# Designing a minibinder for ribonuclease VapC

Target, ribonuclease VapC from Actinomycetota: MATSSPTTWSSGHWRTMPDQPGELFELPDVNVLVALTNPSHQHHGAAHSWLSRVERFATTPITESGLVRLLLNRSVTGQEVTGRQAVDLLHRLRAHQRTTFLPDDSTLASAVIDLAGLGGHTQTTDFHLVNLAAAHGGVLTTFDGRLPKQLTGQDQRHVRVL

Starting binder: MLSKRVENLLFIFEIVGKFFKMQMKDKRKFERIYEEYERRIREAAERGDEDGMRELIDEFERRMKEAKAEE

In silico complex, binder last:
């Protein structure tokens, strides 16, 4: 009855467990990543404080792509940034010992969160990221104080507002 | 072996440094400022001085913003 799970590295590393000492996994949204990287951002100090304390955090394709997109936006960076420069910064972010990559392996079609509050077309990415974090035992970390209000009381535990 | 928070603070300095490197036109001035703060921050890291490291990172950011504004 031996089974092999050679392709599952998601087993337990990212799930929240009762009484387990240590560290919750966090998934910062794109705005948290931009705030961290841009010292002129309104929330840079909060992102700095958050990262200084974090045990583990993830990037996922949506947040990585969103970060690169915003770094390439002259209104955000105040300059022309090349694609290589933006990707190099992403590469350094990923290289940190406490950063990990979270595959985008969830779907709202089989959500672990209650979708009753999903009614606006601008909410879809937020709900996707909350669902992805919840499916892996972590939380979505965001500056958006309105997001918990769109979730059921139980699912609000899957969001950390900075 | 550095503490988790010292490691995170060094990482923050490196990420912010990369952003300013992309932003500054005067690369020599950037390197001069970055090297000064890297030395001071690593000395504080060797002492485990997390508060000092955070203060130095904040100071580095102010210094870089001033340097950028002079361009």
């Amino acid at each position: 009855m031996a089974t092999s799970s050679p392709t599952t590295w998601s087993s337990g590393h990212w799930r929240t467990m009762p009484d387990q000492p240590g560290e919750l996994f966090e998934l910062p949204d794109v705005n948290v990543l931009v705030a961290l990287t841009n010292p002129s951002h309104q929330h840079h100090g909060a992102a700095h404080s958050w990262l200084s304390r974090v045990e583990r955090f993830a990037t996922t394709p949506i947040t990585e792509s969103g970060l690169v997109r915003l770094l390439l936006n002259r209104s955000v960076t105040g300059q022309e940034v090349t694609g290589r420069q933006a990707v190099d910064l992403l590469h350094r972010l990923r290289a940190h010992q406490r950063t990990t990559f979270l595959p985008d392996d969830s779907t709202l079609a089989s959500a672990v969160i209650d979708l009753a509050g999903l009614g606006g077309h601008t909410q879809t990415t937020d709900f996707h990221l909350v669902n992805l974090a919840a499916a892996h035992g972590g939380v979505l970390t965001t500056f958006d104080g309105r997001l918990p209000k769109q979730l059921t009381g139980q699912d609000q535990r899957h969001v950390r507002v900075l | 072996m550095l503490s988790k928070r010292v490691e995170n603070l060094l990482f923050i300095f490196e990420i912010v440094g990369k952003f300013f490197k992309m932003q500054m036109k005067d690369k020599r001035k950037f390197e001069r400022i970055y090297e000064e703060y890297e030395r001071r921050i690593r000395e504080a890291a060797e002492r485990g001085d997390e508060d000092g490291m955070r203060e130095l990172i904040d100071e580095f950011e102010r210094r870089m913003k001033e340097a950028k504004a002079e361009e």

All structures here are computed models, and all binding outcomes are predictions rather than measurements.

## 1. K4L/E7I

Q: Binder K4 and E7 form salt bridges with target E55 and R98, respectively. Is K4L/E7I an improvement on the starting sequence?

A: No, it is a predicted step backward. L4 still touches target E55 and R98, and I7 meets Q97, but both salt bridges vanish. This charged patch probably prefers charged partners.

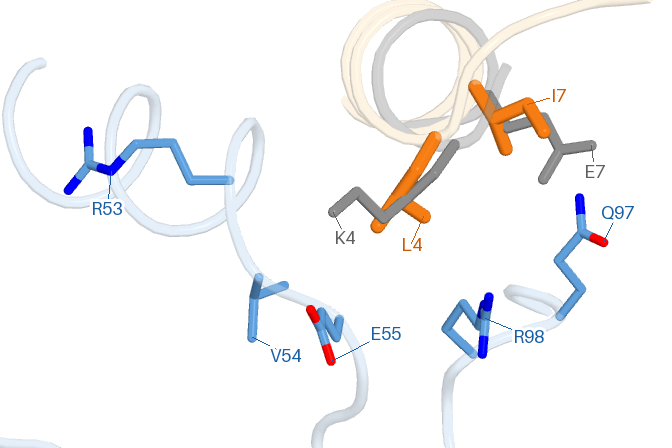
K4L/E7I near target E55, Q97 and R98, with old side chains gray, new ones orange and target residues blue. Dashes in these pictures mark polar contacts in a single prediction; a bond that most other predictions lack is treated as absent in the text.

## 2. K18R/E61D

Q: Binder K18 lies against target L89 and R92, while E61 touches P39 and hydrogen-bonds to H44. How would K18R/E61D change the interaction?

A: It would weaken it greatly, the model predicts. R18 leaves target L89 and puts positive charge beside R92, while the shorter D61 loses H44. Either could be responsible.

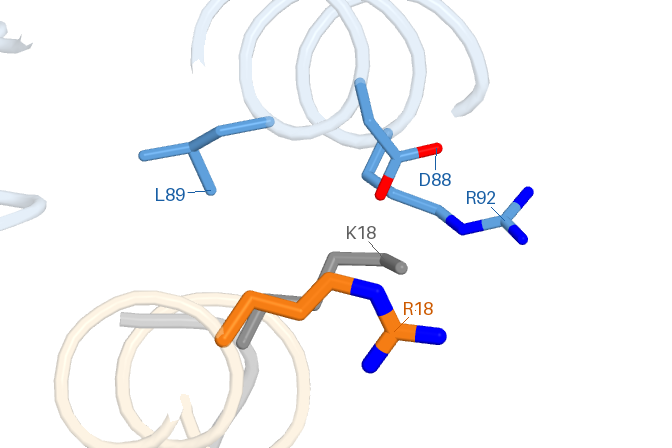
K18R beside target D88, L89 and R92.

## 3. K18M/Q23I

Q: Binder K18 contacts target L89 and R92, and Q23 hydrogen-bonds to Q79 and the T77 backbone. What does K18M/Q23I do to affinity?

A: It raises predicted affinity, and this candidate becomes the parent sequence. M18 lies along target D88, L89 and R92, and I23 touches Q79 without hydrogen bonds. Removing a positive charge near R92 may outweigh those lost bonds.

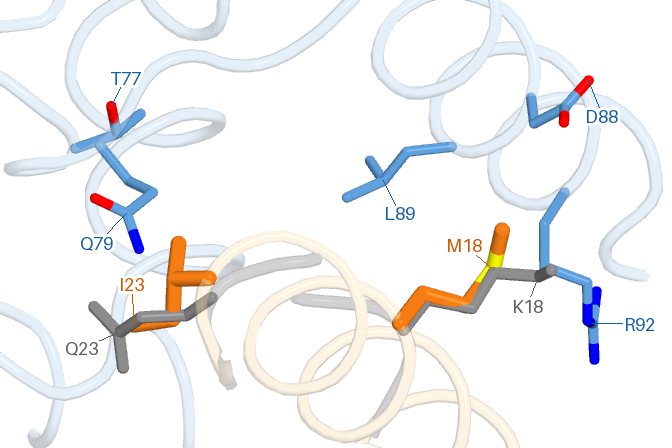
K18M/Q23I with target T77, Q79, D88, L89 and R92.

## 4. N8L/F19A

Q: Binder N8 hydrogen-bonds to target H96, R98 and the backbone of L51 and V54. Binder F19 covers target T37, N38, P39 and L71. Is binding lost with N8L/F19A?

A: Yes, predicted binding declines sharply. Leucine's side chain cannot make those hydrogen bonds, and A19 reaches only target P39. Both losses plausibly contribute.

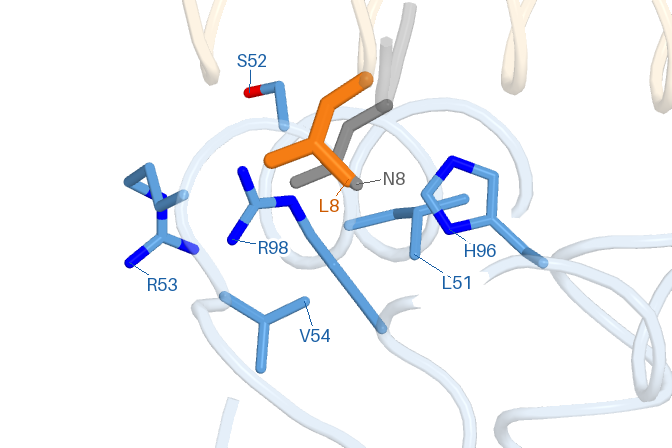
N8L among target L51, S52, V54, H96 and R98.

## 5. K4R/I12Q

Q: Binder K4 pairs with target E55, and I12 rests against H48, L51 and S52. If we introduced K4R/I12Q, should we expect improvement?

A: No, expect no meaningful change. R4 and Q12 hydrogen-bond to the target backbone at R53 and L36, respectively, perhaps offsetting the lost E55 salt bridge and S52 contact. The parent sequence stays.

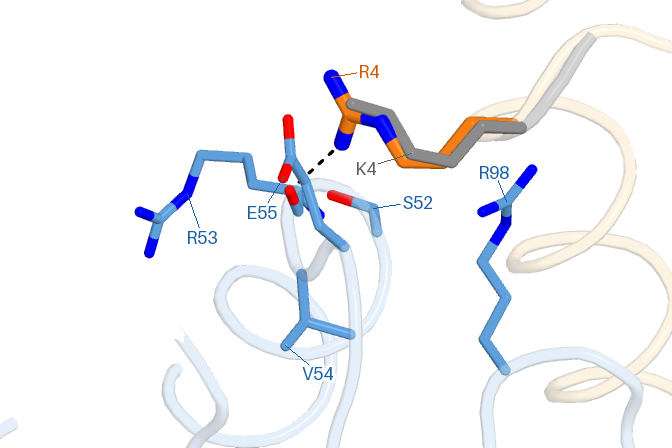
K4R near target R53, E55 and R98.

## 6. M18I/K25T

Q: Binder M18 touches target D88, L89 and R92, while K25, in a loop, grazes Q79. Does M18I/K25T compromise binding?

A: No, it matches the parent sequence in the prediction and is not adopted. I18 retains target L89 and R92, which may be enough, and T25 remains peripheral.

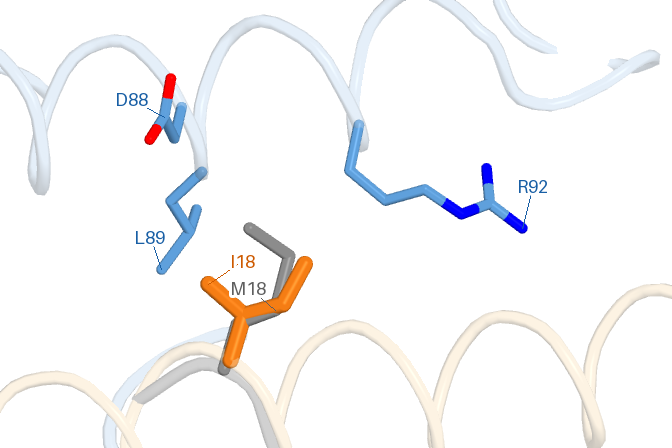
M18I beside target D88, L89 and R92.

## 7. R5L/E7R

Q: Binder R5 sits against the similarly charged target R53, and E7 pairs with R98. Does R5L/E7R improve on the parent sequence?

A: No, it is a large predicted step backward. L5 touches target S52, and R7 hydrogen-bonds to Q97 but brings positive charge near R98. Turning that attraction into repulsion likely outweighs any relief at R53.

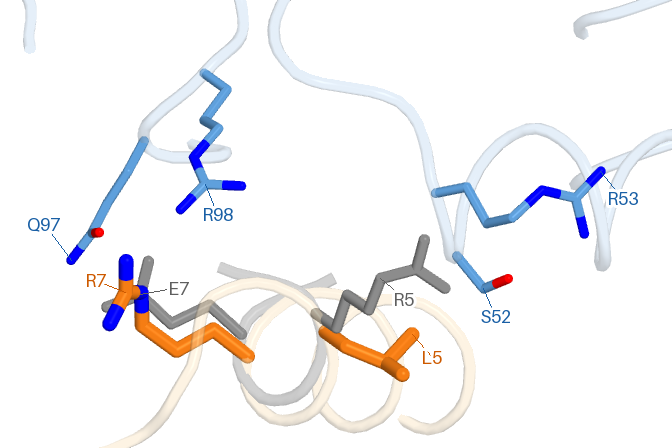
R5L/E7R with target S52, R53, Q97 and R98.

## 8. F11Y/E14N

Q: Binder F11 nestles among target L51, R92, L93 and H96, and E14 forms a salt bridge with R92. How would F11Y/E14N change the interaction?

A: It is predicted to weaken it. Y11 gains target F57 and a hydrogen bond to the L93 backbone, but neutral N14 scarcely reaches R92. The missing salt bridge or a hydroxyl in a greasy pocket could explain the decline.

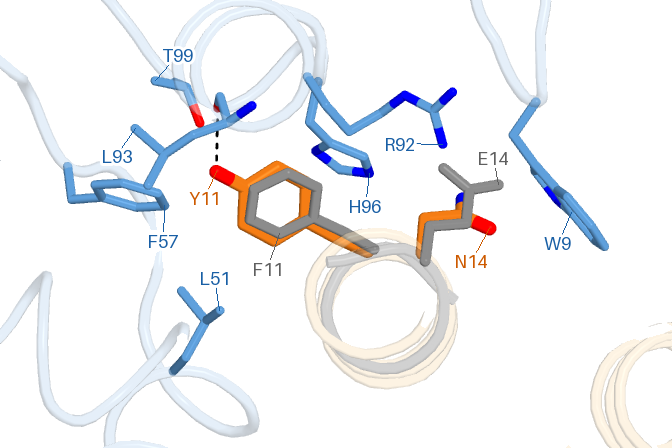
F11Y/E14N with target L51, F57, R92, L93 and H96.

## 9. I12P/I57F

Q: Binder I12 contacts target H48, L51 and S52, while binder I57, in the third helix, brushes H48. What happens to affinity with I12P/I57F?

A: Predicted affinity falls. Binder F57 adds little, and the salt bridges from K4 and E7 disappear. Proline lacks a backbone NH, so it may distort the binder's first helix, which carries them.

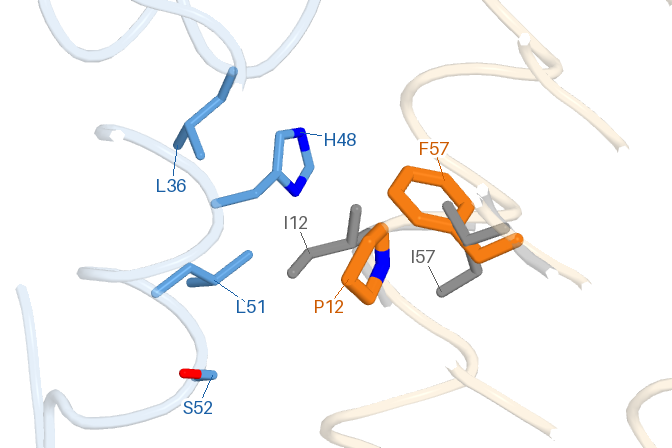
I12P/I57F near target H48, L51 and S52.

## 10. I12H/V16S

Q: Binder I12 lies against target H48, L51 and S52, and V16 touches P39. Is binding lost with I12H/V16S?

A: No, the model predicts a gain, making this the parent sequence. H12 hydrogen-bonds to target H44 and rests against H48, while S16 makes only glancing contact. A polar ring may suit this histidine pair, though the mutations were not tested separately.

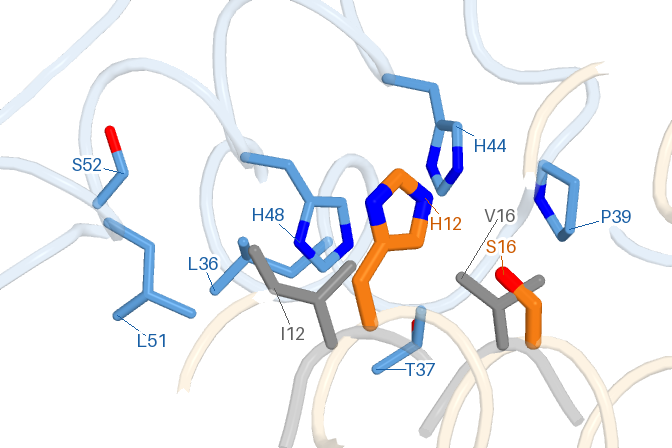
I12H/V16S with target P39, H44, H48 and L51.

## 11. H12N/I23Q

Q: Binder H12 engages target H44 and H48, and I23 touches Q79. Should we expect H12N/I23Q to improve the binder?

A: No, expect a decline. N12 hydrogen-bonds to the target's H48 backbone instead of H44, while Q23 touches Q79 without recovering its original hydrogen bonds. Polarity alone seems insufficient at position 12.

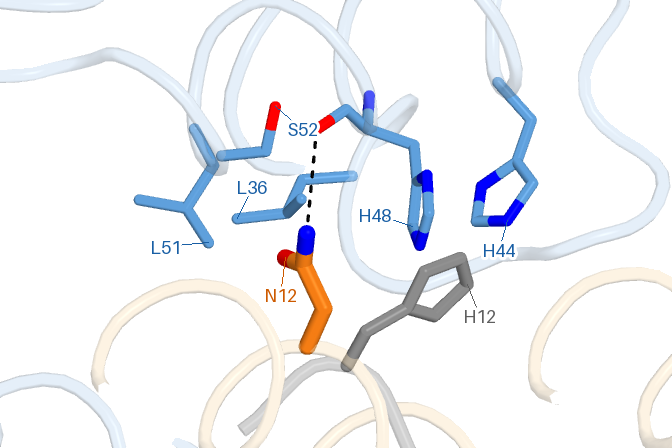
H12N near target H44, H48 and L51.

## 12. K4L/F19A

Q: Binder K4 now lies against target R98, and F19 spans T37, N38, P39, L71 and T77. Does K4L/F19A compromise binding?

A: Yes, severely, according to the model. L4 touches target E55 and R98, but A19 keeps only T37 and P39. Both candidates containing F19A fare very poorly, suggesting that the ring's coverage matters.

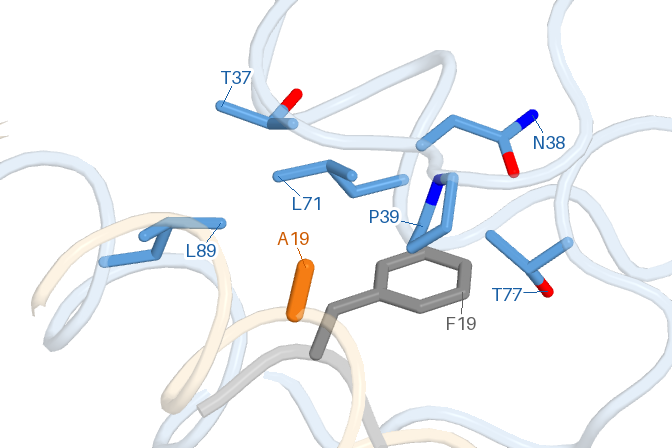
F19A with target T37, N38, P39, L71 and T77.

## 13. M22I/K65R

Q: Binder M22 contacts target V81, Q85 and L89, and K65 hydrogen-bonds to the P39 backbone. Is M22I/K65R an improvement?

A: No, it is a major predicted setback. I22 keeps the same partners, whereas R65 loses the hydrogen bond and only skims target P39. These changes do not fully explain so large a drop.

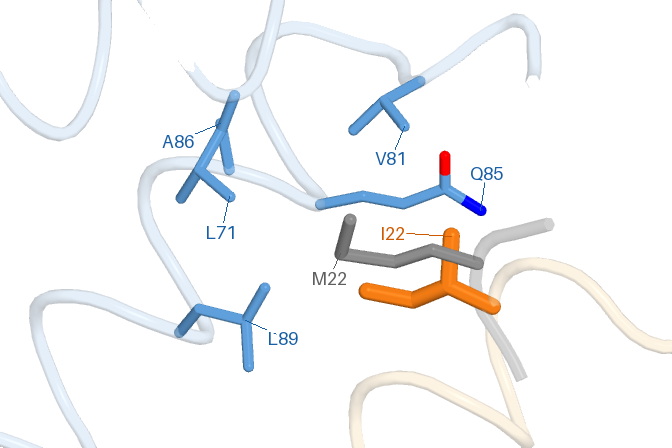
M22I near target V81, Q85 and L89.

## 14. I15W/I23Y

Q: Binder I15 touches target L89 and R92, and I23 meets Q79. How would I15W/I23Y change the interaction?

A: It would weaken predicted binding greatly. W15 adds target L36, T37 and L93 and hydrogen-bonds to the L89 backbone, while Y23 stays against Q79. Binder H12 loses its bond to target H44, so the extra bulk may displace the helix.

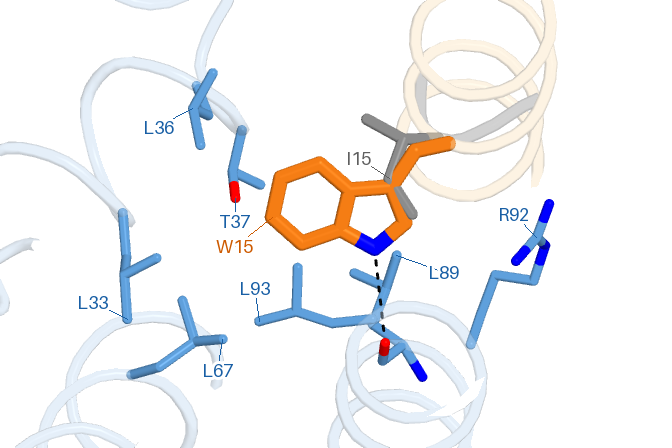
I15W among target L36, T37, L89, R92 and L93.

## 15. F19K/M22P

Q: Binder F19 covers target T37, N38, P39, L71 and T77, and M22 touches V81, Q85 and L89. What does F19K/M22P do to affinity?

A: It sharply reduces predicted affinity. K19 retains only target N38 and P39, and P22 only Q85. Lost hydrophobic contact and proline's strain on the helix are both likely costs.

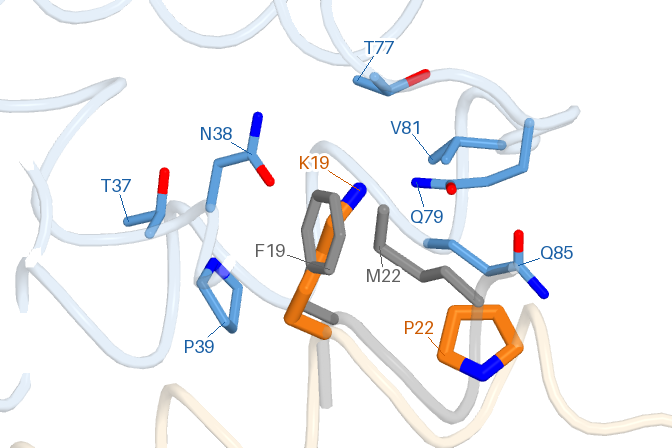
F19K/M22P with target T37, N38, P39, V81 and Q85.

## 16. I15L/M18V

Q: Binder I15 and M18 both contact target L89 and R92, with M18 also reaching D88. Is binding lost with I15L/M18V?

A: No, predicted binding is preserved, and the parent sequence stays. L15 adds target L36, T37 and L93, while V18 gives up D88. Modest aliphatic side chains appear largely interchangeable here.

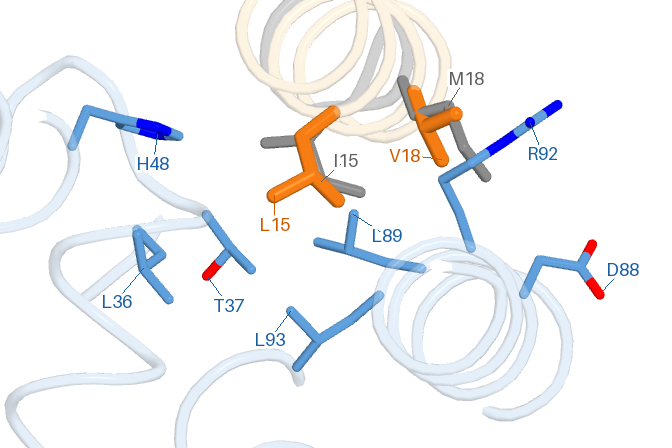
I15L/M18V with target L36, T37, D88, L89, R92 and L93.

## 17. K4R/N8W

Q: Binder K4 lies against target R98, while N8 touches S52 and hydrogen-bonds to H96, R98 and the L51 backbone. Should we expect improvement from K4R/N8W?

A: Yes, improvement is expected, and this becomes the parent sequence. R4 pairs with target E55 and hydrogen-bonds to the V54 backbone. W8 fits among target L51, S52, V54, F57, H96 and R98, bonding to the backbone of L51 and V54. Unlike leucine, tryptophan combines a broad surface with a hydrogen-bond donor, which may explain the gain, although R4 could share the credit.

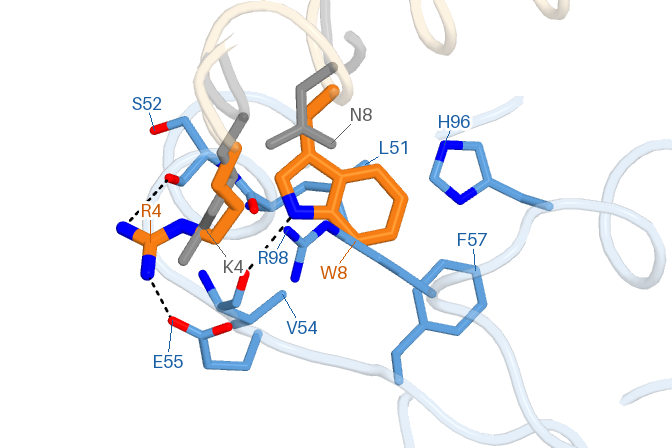
K4R/N8W with target L51, V54, E55, F57, H96 and R98.

## 18. R4K/F11E

Q: Binder R4 engages target V54, E55 and R98, and F11 sits among L51, F57, L93 and H96. Does R4K/F11E compromise binding?

A: Yes, predicted binding suffers badly. K4 keeps just the target E55 salt bridge and E11 touches only H96, while binder W8 loses target L51. A carboxylate is probably a poor substitute for a ring in this hydrophobic pocket.

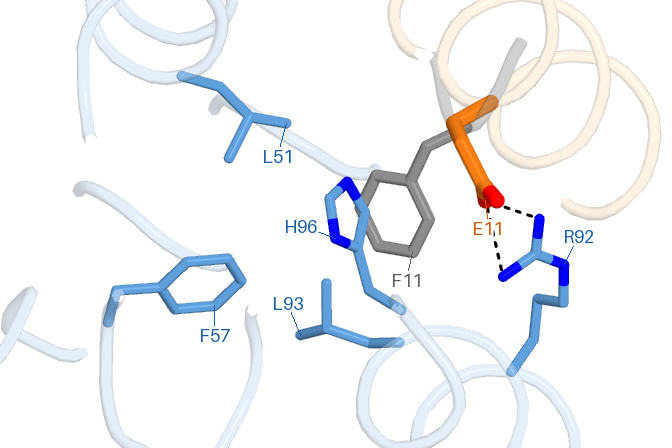
F11E near target L51, F57, L93 and H96.

## What this target wants from a binder

The best design is candidate 17, which carries K4R/N8W/I12H/V16S/K18M/Q23I and is predicted to bind far better than the start.

Final binder: MLSRRVEWLLFHFEISGMFFKMIMKDKRKFERIYEEYERRIREAAERGDEDGMRELIDEFERRMKEAKAEE

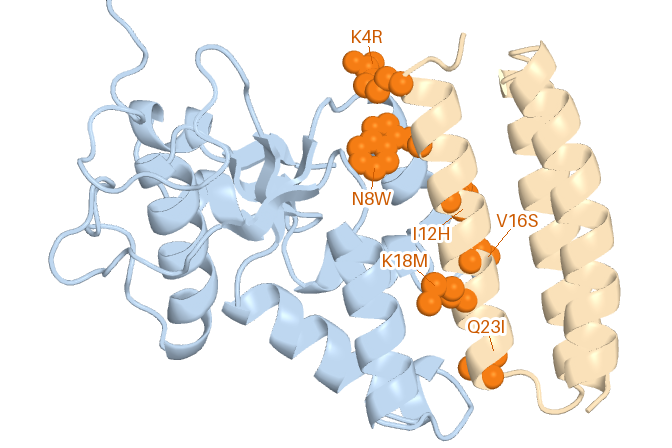
The final complex, with the target pale blue, the binder pale orange and side chains that differ from the start as orange spheres.

The binder's first helix carries most of the interface. The predictions favor aromatics there: W8 and F11 around target L51, F57 and H96, and F19 across T37, P39 and L71. They favor moderate, uncharged side chains at binder positions 15, 18 and 22 near target L89, and isoleucine at 23 against Q79.

The favored polar pairings are binder R4 with target E55, E7 with R98, E14 with R92, and H12 with H44 and H48. From the third helix, binder E61 and K65 hold target H44 and the P39 backbone.

Since mutations came in pairs, individual effects remain inferences. Still, the predictions argue against positive charge facing target R92 or R98, prolines in the first helix, excess bulk at binder positions 15 and 23, and small or charged replacements for the aromatic anchors.